# Varying a minibinder against a Kribbella resolvase-like protein

The target was a resolvase-like protein from Kribbella: MHVPATPALGFVSMSFVRNTGELLAIRRQLKAFATEHRLQITKVYVEEPGPPSAAFDLLESLLESDGQPLVVPTLHHLAAIGHPLKIRDHLRRCTHEVLIATMPAERTC

The starting binder was: MKHFSRAHMRFVYRSFRRLFRKIRAALQRARRAGSARGIRRAEAMLLALIAFVEANGVYDTSELRRALQ

The predicted pose of the binder on its target:
């Protein structure tokens, strides 16, 4: 019997994404990382330039989903929310590990 | 500091208020229940919201900080 993957959330800031093709590559990178770590990303929040919107939705989802990890391409994407290290630390304290999906895919294996 | 149109600011404010109310309610419930874990979690989320508001420079954080203490 196969053990179900753990639910997780994803977050991407378009400030660090050059175009739609790169966004698609990032989405594939997040999914590959999630699969490797037995996670199921249930939603990827994409923050567009301009007034914050997806960041509020992400924080609300995290509040309502105790223990779910947050997967990002790099910590820099958290800059859409606030100082990346501070945000990571606050999320860890409220039971949300921040996982970085760059290592396996970016190593060109 | 970010500056947005009046309409965008209204939407951001509504989103902020909704999230703040949810966090404050969670904190109040945890305090009434005496749940140290629930308090720690709600306080951490409130600190994340404070950091978000400060980074975007759109609101005064006094009310959020008062809810924390």
């Amino acid at each position: 019997m196969h053990v179900p993957a753990t639910p997780a959330l994803g977050f991407v800031s378009m400030s660090f994404v050059r175009n739609t093709g790169e966004l698609l590559a990032i989405r594939r990178q997040l999914k590959a990382f999630a699969t490797e770590h037995r996670l199921q990303i249930t939603k990827v929040y994409v923050e567009e330039p301009g007034p914050p919107s997806a960041a509020f939705d992400l924080l609300e989802s995290l509040l309502e989903s105790d223990g779910q990890p947050l997967v990002v391409p790099t910590l820099h994407h958290l800059a859409a929310i606030g100082h990346p290290l501070k945000i990571r630390d606050h999320l860890r304290r409220c039971t949300h590990e921040v996982l970085i999906a760059t290592m396996p895919a970016e190593r060109t294996c | 500091m970010k500056h947005f149109s009046r309409a965008h600011m209204r939407f951001v404010y509504r989103s902020f208020r909704r999230l703040f109310r949810k966090i404050r309610a969670a904190l109040q419930r945890a305090r009434r229940a005496g749940s140290a874990r629930g308090i720690r979690r709600a306080e951490a989320m409130l600190l994340a919201l404070i950091a978000f508001v400060e980074a975007n420079g759109v609101y005064d954080t006094s009310e959020l900080r008062r809810a924390l203490q």

Every structure here, and every gain, loss or tie, was computed rather than measured.

## Step 1: Arg37 to Lys

Arg37, on the binder's second helix, formed a salt bridge with target Asp66. The Lys variant probably bound less strongly, by prediction, so the starting design remained the current lead. Lysine kept the charge but made no lasting contact, perhaps because of its shorter reach.

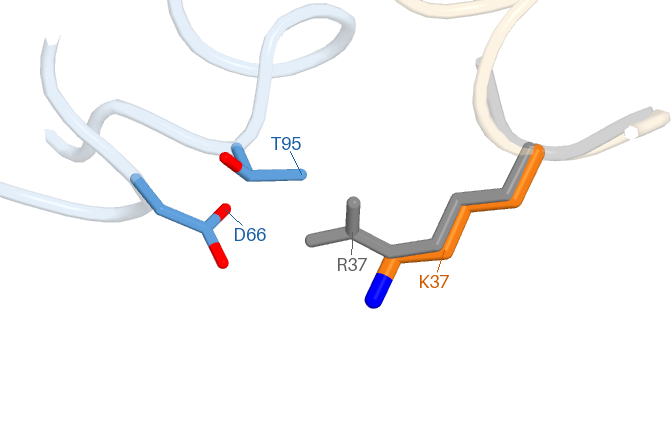
Arg37 to Lys near target Asp66 and Thr95, with the old side chain gray, the new one orange and target residues blue. Only one of the repeated predictions is pictured each time, with dashes for its possible hydrogen bonds; only those that persist from model to model count as bonds in the text.

## Step 2: His8 to Tyr and Val12 to Ile

On the binder's first helix, His8 touched target Pro51, while Val12 met target Pro51, Pro52 and Phe56. Together, the substitutions were predicted to weaken binding. Both larger residues kept the same partners, leaving the loss unexplained.

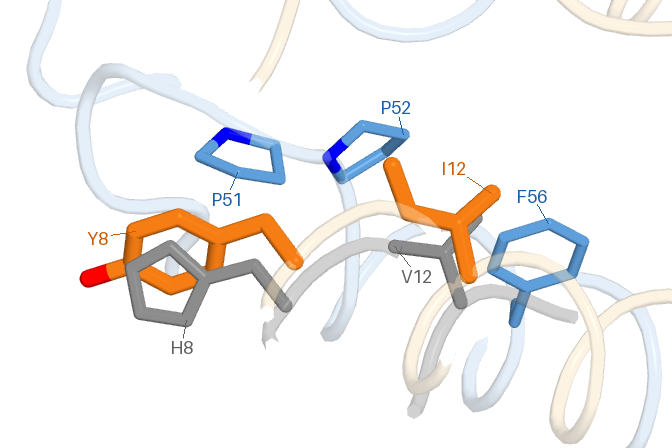
His8 to Tyr and Val12 to Ile near target Pro51, Pro52 and Phe56.

## Step 3: Arg24 to Lys

Arg24, on the first helix, had no consistent target contact. With lysine, predicted engagement was comparable to the current lead's. Lysine found no partner either, as expected away from the interface. Ties were not carried forward.

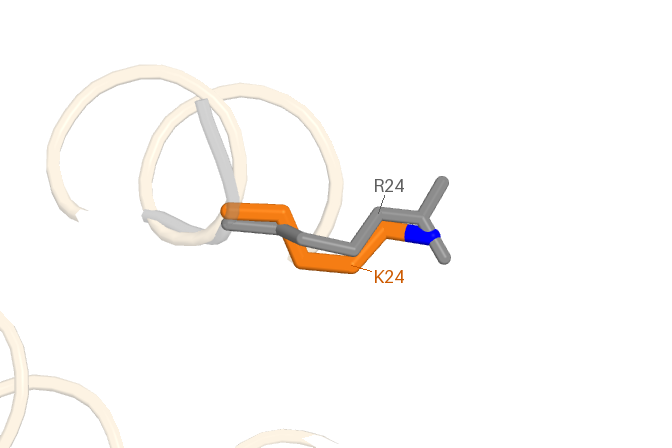
Arg24 to Lys, with no target residue close enough to draw.

## Step 4: Ala48 to His

Ala48, on the second helix, rested against target His90. The His variant was predicted to bind far less strongly. It could not be placed reliably on the target, so any explanation is tentative, but a polar ring may have suited this largely hydrophobic patch poorly.

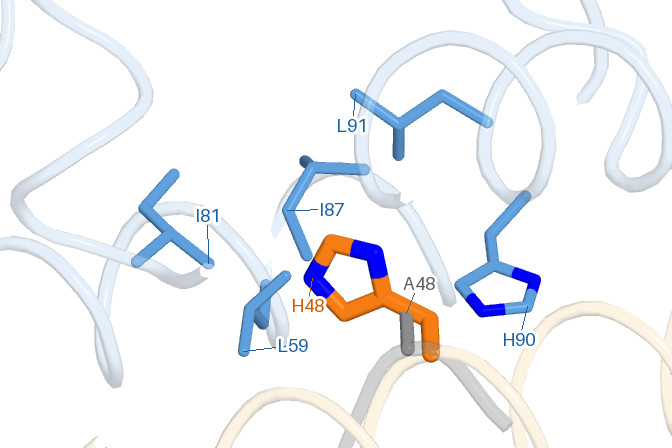
Ala48 to His among target Leu59, Ile81, Ile87, His90 and Leu91.

## Step 5: Arg18 to Tyr and Leu19 to Ile

On the first helix, Arg18 formed salt bridges with target Asp57 and Glu60, and Leu19 lay against target Leu59 and Glu60. The pair sharply weakened computed binding. Tyr18 hydrogen-bonded to Glu60 and both new residues touched it, but the salt bridges and Leu59 contact disappeared. Either loss could have mattered.

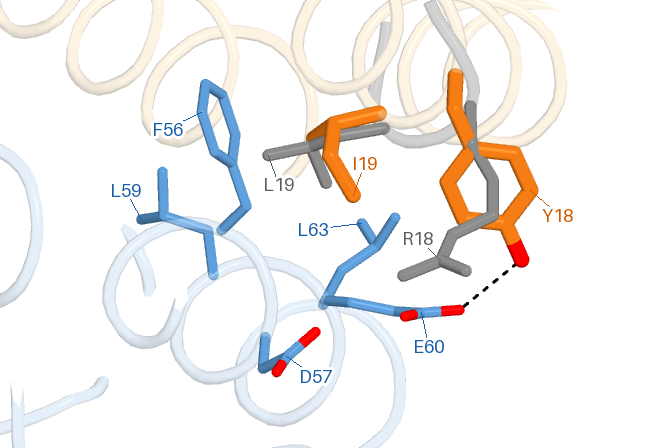
Arg18 to Tyr and Leu19 to Ile near target Asp57, Leu59 and Glu60.

## Step 6: Phe4 to Lys

Phe4, in a binder loop, covered target Gly50, Pro51 and Pro52. Modelled engagement with lysine was about level with the current lead's. Lys4 made no lasting contact, but binder Phe11 picked up Pro51, possibly compensating.

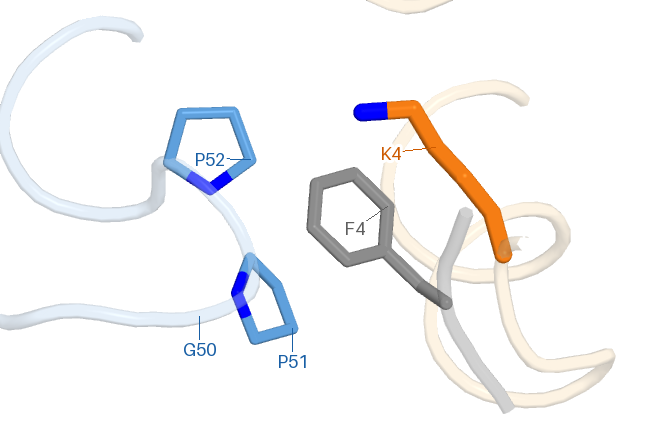
Phe4 to Lys beside target Gly50, Pro51 and Pro52.

## Step 7: His8 to Tyr and Lys22 to Thr

His8 touched target Pro51, and Lys22, further along the first helix, formed salt bridges with target Glu60 and Glu64. This variant was expected to bind much less strongly. Tyr8 added target Pro52 and Thr22 met target Leu63, but the glutamate bridges vanished, as did binder Arg41's bridge to target Asp66. Lost charge pairing may have contributed, though neither substitution was isolated.

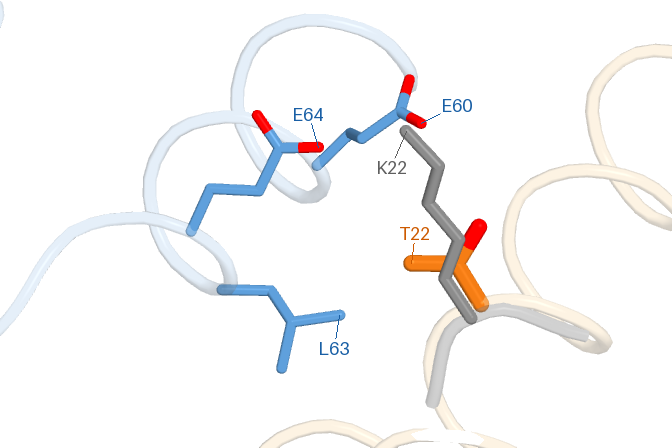
Lys22 to Thr near target Glu60, Leu63 and Glu64.

## Step 8: Lys22 to Tyr

Here Lys22, the partner of target Glu60 and Glu64, changed alone. Tyrosine greatly weakened predicted binding. No dependable bound arrangement emerged, though removing a positive charge beside these acids plausibly hurt this version of the binder.

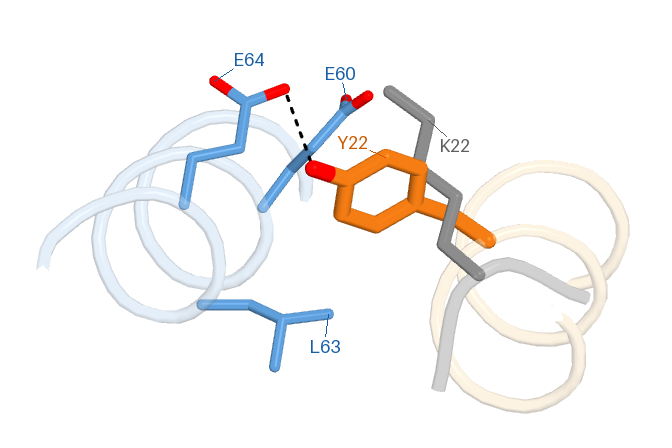
Lys22 to Tyr near target Glu60, Leu63 and Glu64.

## Step 9: Ile23 to Trp

Ile23, on the first helix, touched target Leu63. With tryptophan, computed engagement fell below the current lead's. Trp23 contacted target Leu62 and Leu63 and hydrogen-bonded to the backbone of target Leu59. However, the binder lost salt bridges to target Asp57 and Glu64 and a hydrogen bond to Leu63's backbone, suggesting that the bulky ring disturbed its neighbors.

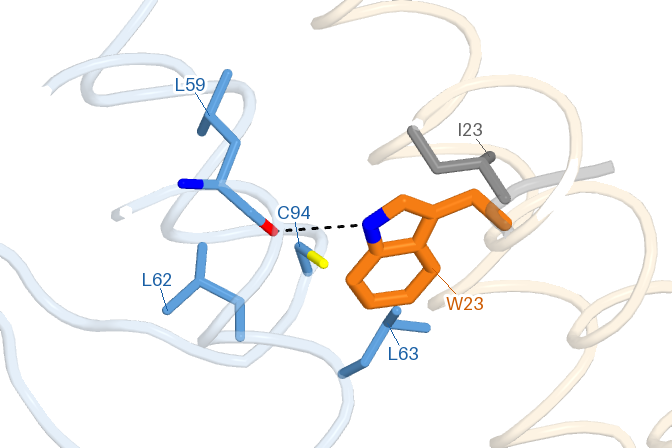
Ile23 to Trp among target Leu59, Leu62, Leu63 and Cys94.

## Step 10: Phe16 to Arg and Arg37 to Lys

Phe16, on the first helix, met target Phe56, while Arg37 paired with target Asp66. The double variant was predicted to bind about as strongly as the current lead. Neither new residue held a target contact. Binder Phe11 spread onto target Pro51, Pro52 and Phe56 as binder Phe4 and Val12 lost some packing, a rearrangement that may have offset the cost of Lys37 alone.

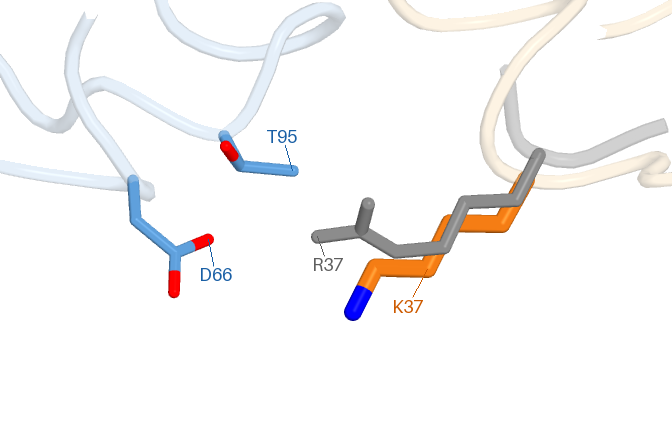
Arg37 to Lys near target Asp66 and Thr95.

## Step 11: Ala44 to Asn and Ala55 to Leu

On the binder's second helix, Ala44 touched target Arg93 and Cys94, while Ala55 only grazed target Ile81 and Gly82. The pair improved predicted binding, and this variant became the current lead.

Asn44 hydrogen-bonded to target His90 and lay against it and Arg93. Leu55 reached target Ala80 and Ile81, and binder Phe52 gained a backbone-to-backbone hydrogen bond with Ile81. The gain could have come from hydrogen bonding, fuller hydrophobic packing or both.

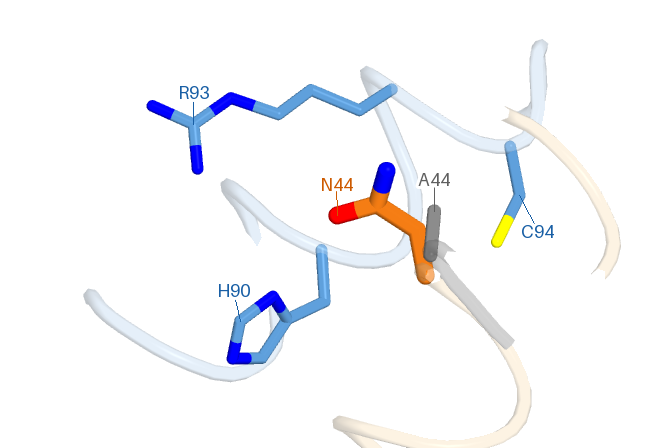
Ala44 to Asn beside target His90, Arg93 and Cys94.

## Step 12: Phe11 to Tyr

Phe11, on the first helix, rested on target Ser53. With tyrosine, modelled engagement was comparable to the current lead's. The ring kept that contact, and its added hydroxyl apparently found nothing useful to do.

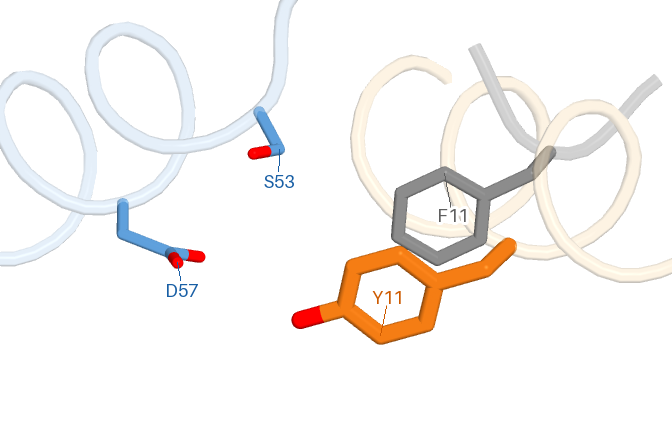
Phe11 to Tyr near target Ser53 and Asp57.

## Step 13: Tyr59 to Lys

Tyr59, in a binder loop, had no regular target partner. The Lys variant was expected to bind more strongly and became the current lead. Lys59 had no partner either. Binder Phe11 gained target Pro51, Pro52 and Phe56 while binder His8 lost Pro51, but these indirect shifts did not clearly explain the improvement.

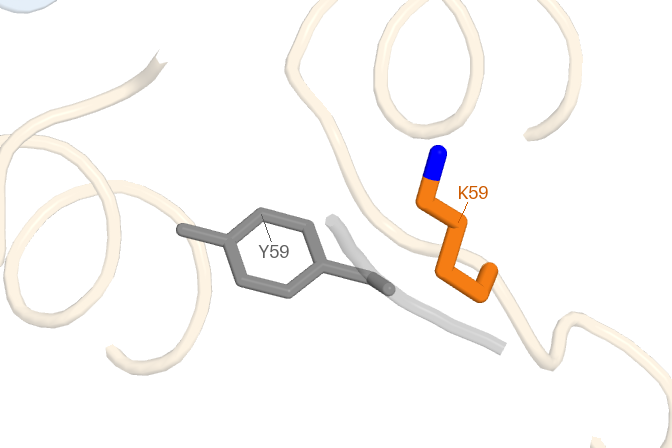
Tyr59 to Lys, with no target residue close enough to draw.

## Step 14: Phe52 to Leu

Phe52, on the second helix, sat among target Pro52, Ala55, Phe56, Leu59 and Ile81. Leucine improved computed binding and joined the current lead. It kept those partners except Leu59, which binder Ala48 now touched, while binder Leu49 and Val53 reached Phe56. The smaller hydrophobic side chain may have let the helix settle more snugly.

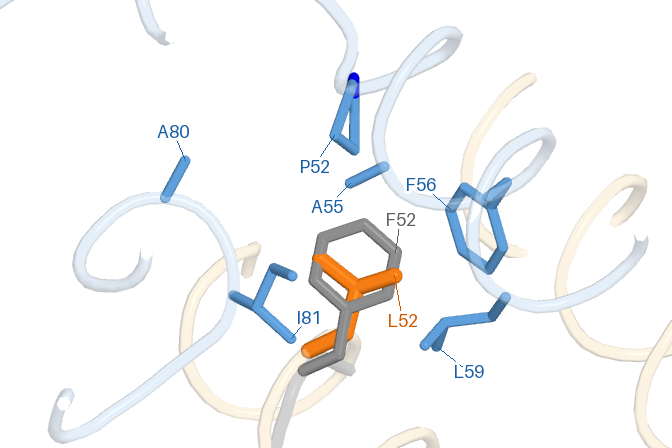
Phe52 to Leu among target Pro52, Ala55, Phe56, Leu59 and Ile81.

## Step 15: Arg18 to Leu and Arg37 to Ala

Arg18 and Arg37 formed salt bridges with target Glu60 and Asp66, respectively. Predicted engagement after replacing both stayed near the current lead's. Neither replacement held a contact, but binder Lys22 and Arg41 still paired with those acids, which may have sufficed.

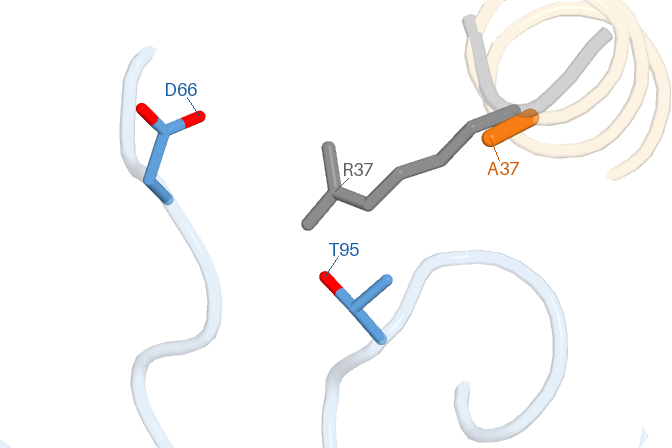
Arg37 to Ala near target Asp66 and Thr95.

## Step 16: Lys22 to Tyr and Ala48 to Leu

Lys22 bridged target Glu60 and Glu64, and Ala48 touched target Leu59. The variant was computed to bind about as strongly as the current lead. Tyr22 only brushed the target, while Leu48 nestled among target Leu59, Ile87, His90 and Leu91. That packing may have balanced the lost salt bridges, although the current lead had also changed since Tyr22 was tried alone.

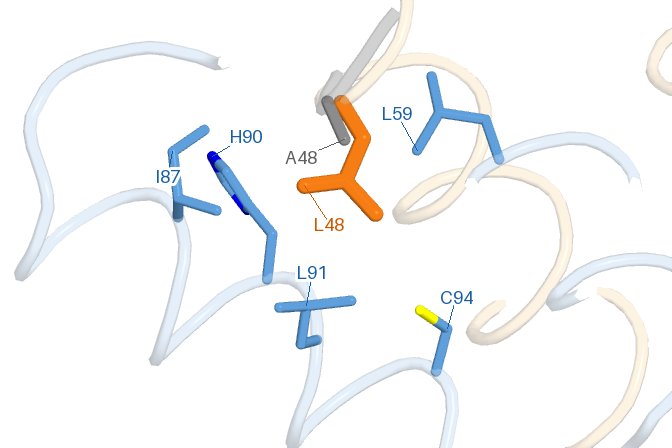
Ala48 to Leu among target Leu59, Ile87, His90 and Leu91.

## Step 17: Ala51 to Leu

Ala51, on the second helix, skimmed target Ile81, Gly82 and Ile87. Leucine had essentially no effect on predicted binding. It leaned on target Lys86 and Ile87, but binder Ala48 lost target Leu59, perhaps an even trade.

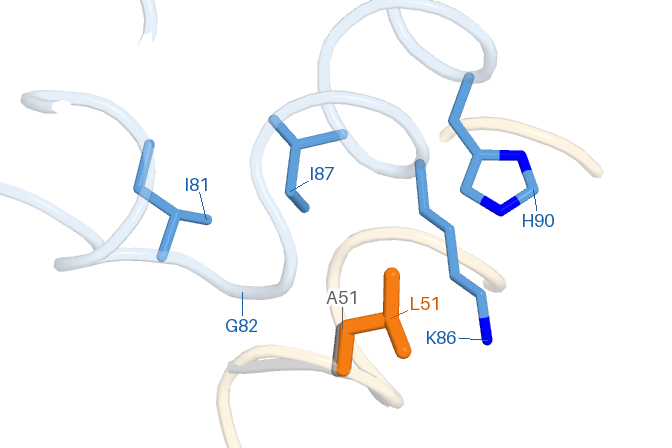
Ala51 to Leu near target Ile81, Gly82, Lys86 and Ile87.

## What the predictions favor

The best design overall was: MKHFSRAHMRFVYRSFRRLFRKIRAALQRARRAGSARGIRRAENMLLALIALVELNGVKDTSELRRALQ

It carried Ala44 to Asn, Phe52 to Leu, Ala55 to Leu and Tyr59 to Lys, and was predicted to bind far better than the start.

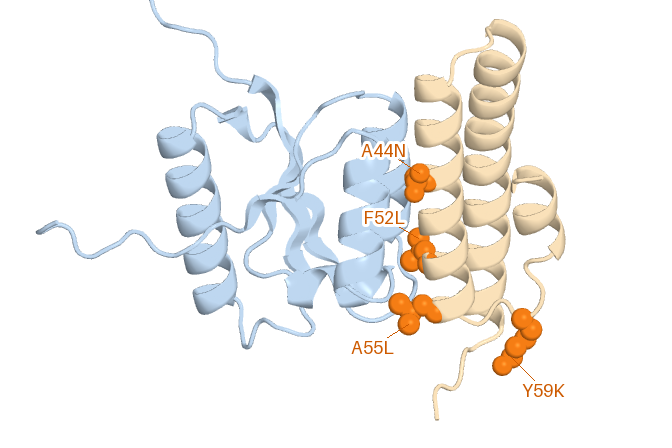
The final complex, with the target pale blue, the binder pale orange and side chains that differ from the start as orange spheres.

The predictions favored hydrophobic coverage of target Pro52, Phe56, Leu59, Leu63 and Ile81, supplied by binder residues including Phe11, Leu19, Ile23, Met45 and Leu52. At binder position 52, leucine beat phenylalanine. Asn44 and Leu55 helped as a pair, offering a hydrogen bond to target His90 and packing against target Ala80 and Ile81, while binder Lys59 helped for unclear reasons.

Positive binder side chains suited the target's acids: Lys22 for Glu60 and Glu64, and Arg41 for Asp66. Arg41 also hydrogen-bonded to the target backbone but was never varied. Binder Arg18 and Arg37 appeared dispensable in the best design.

On the binder, the predictions argued against histidine at 48, tryptophan at 23, Tyr18 with Ile19, either tested pair containing Tyr8, and giving up Lys22 without compensation elsewhere.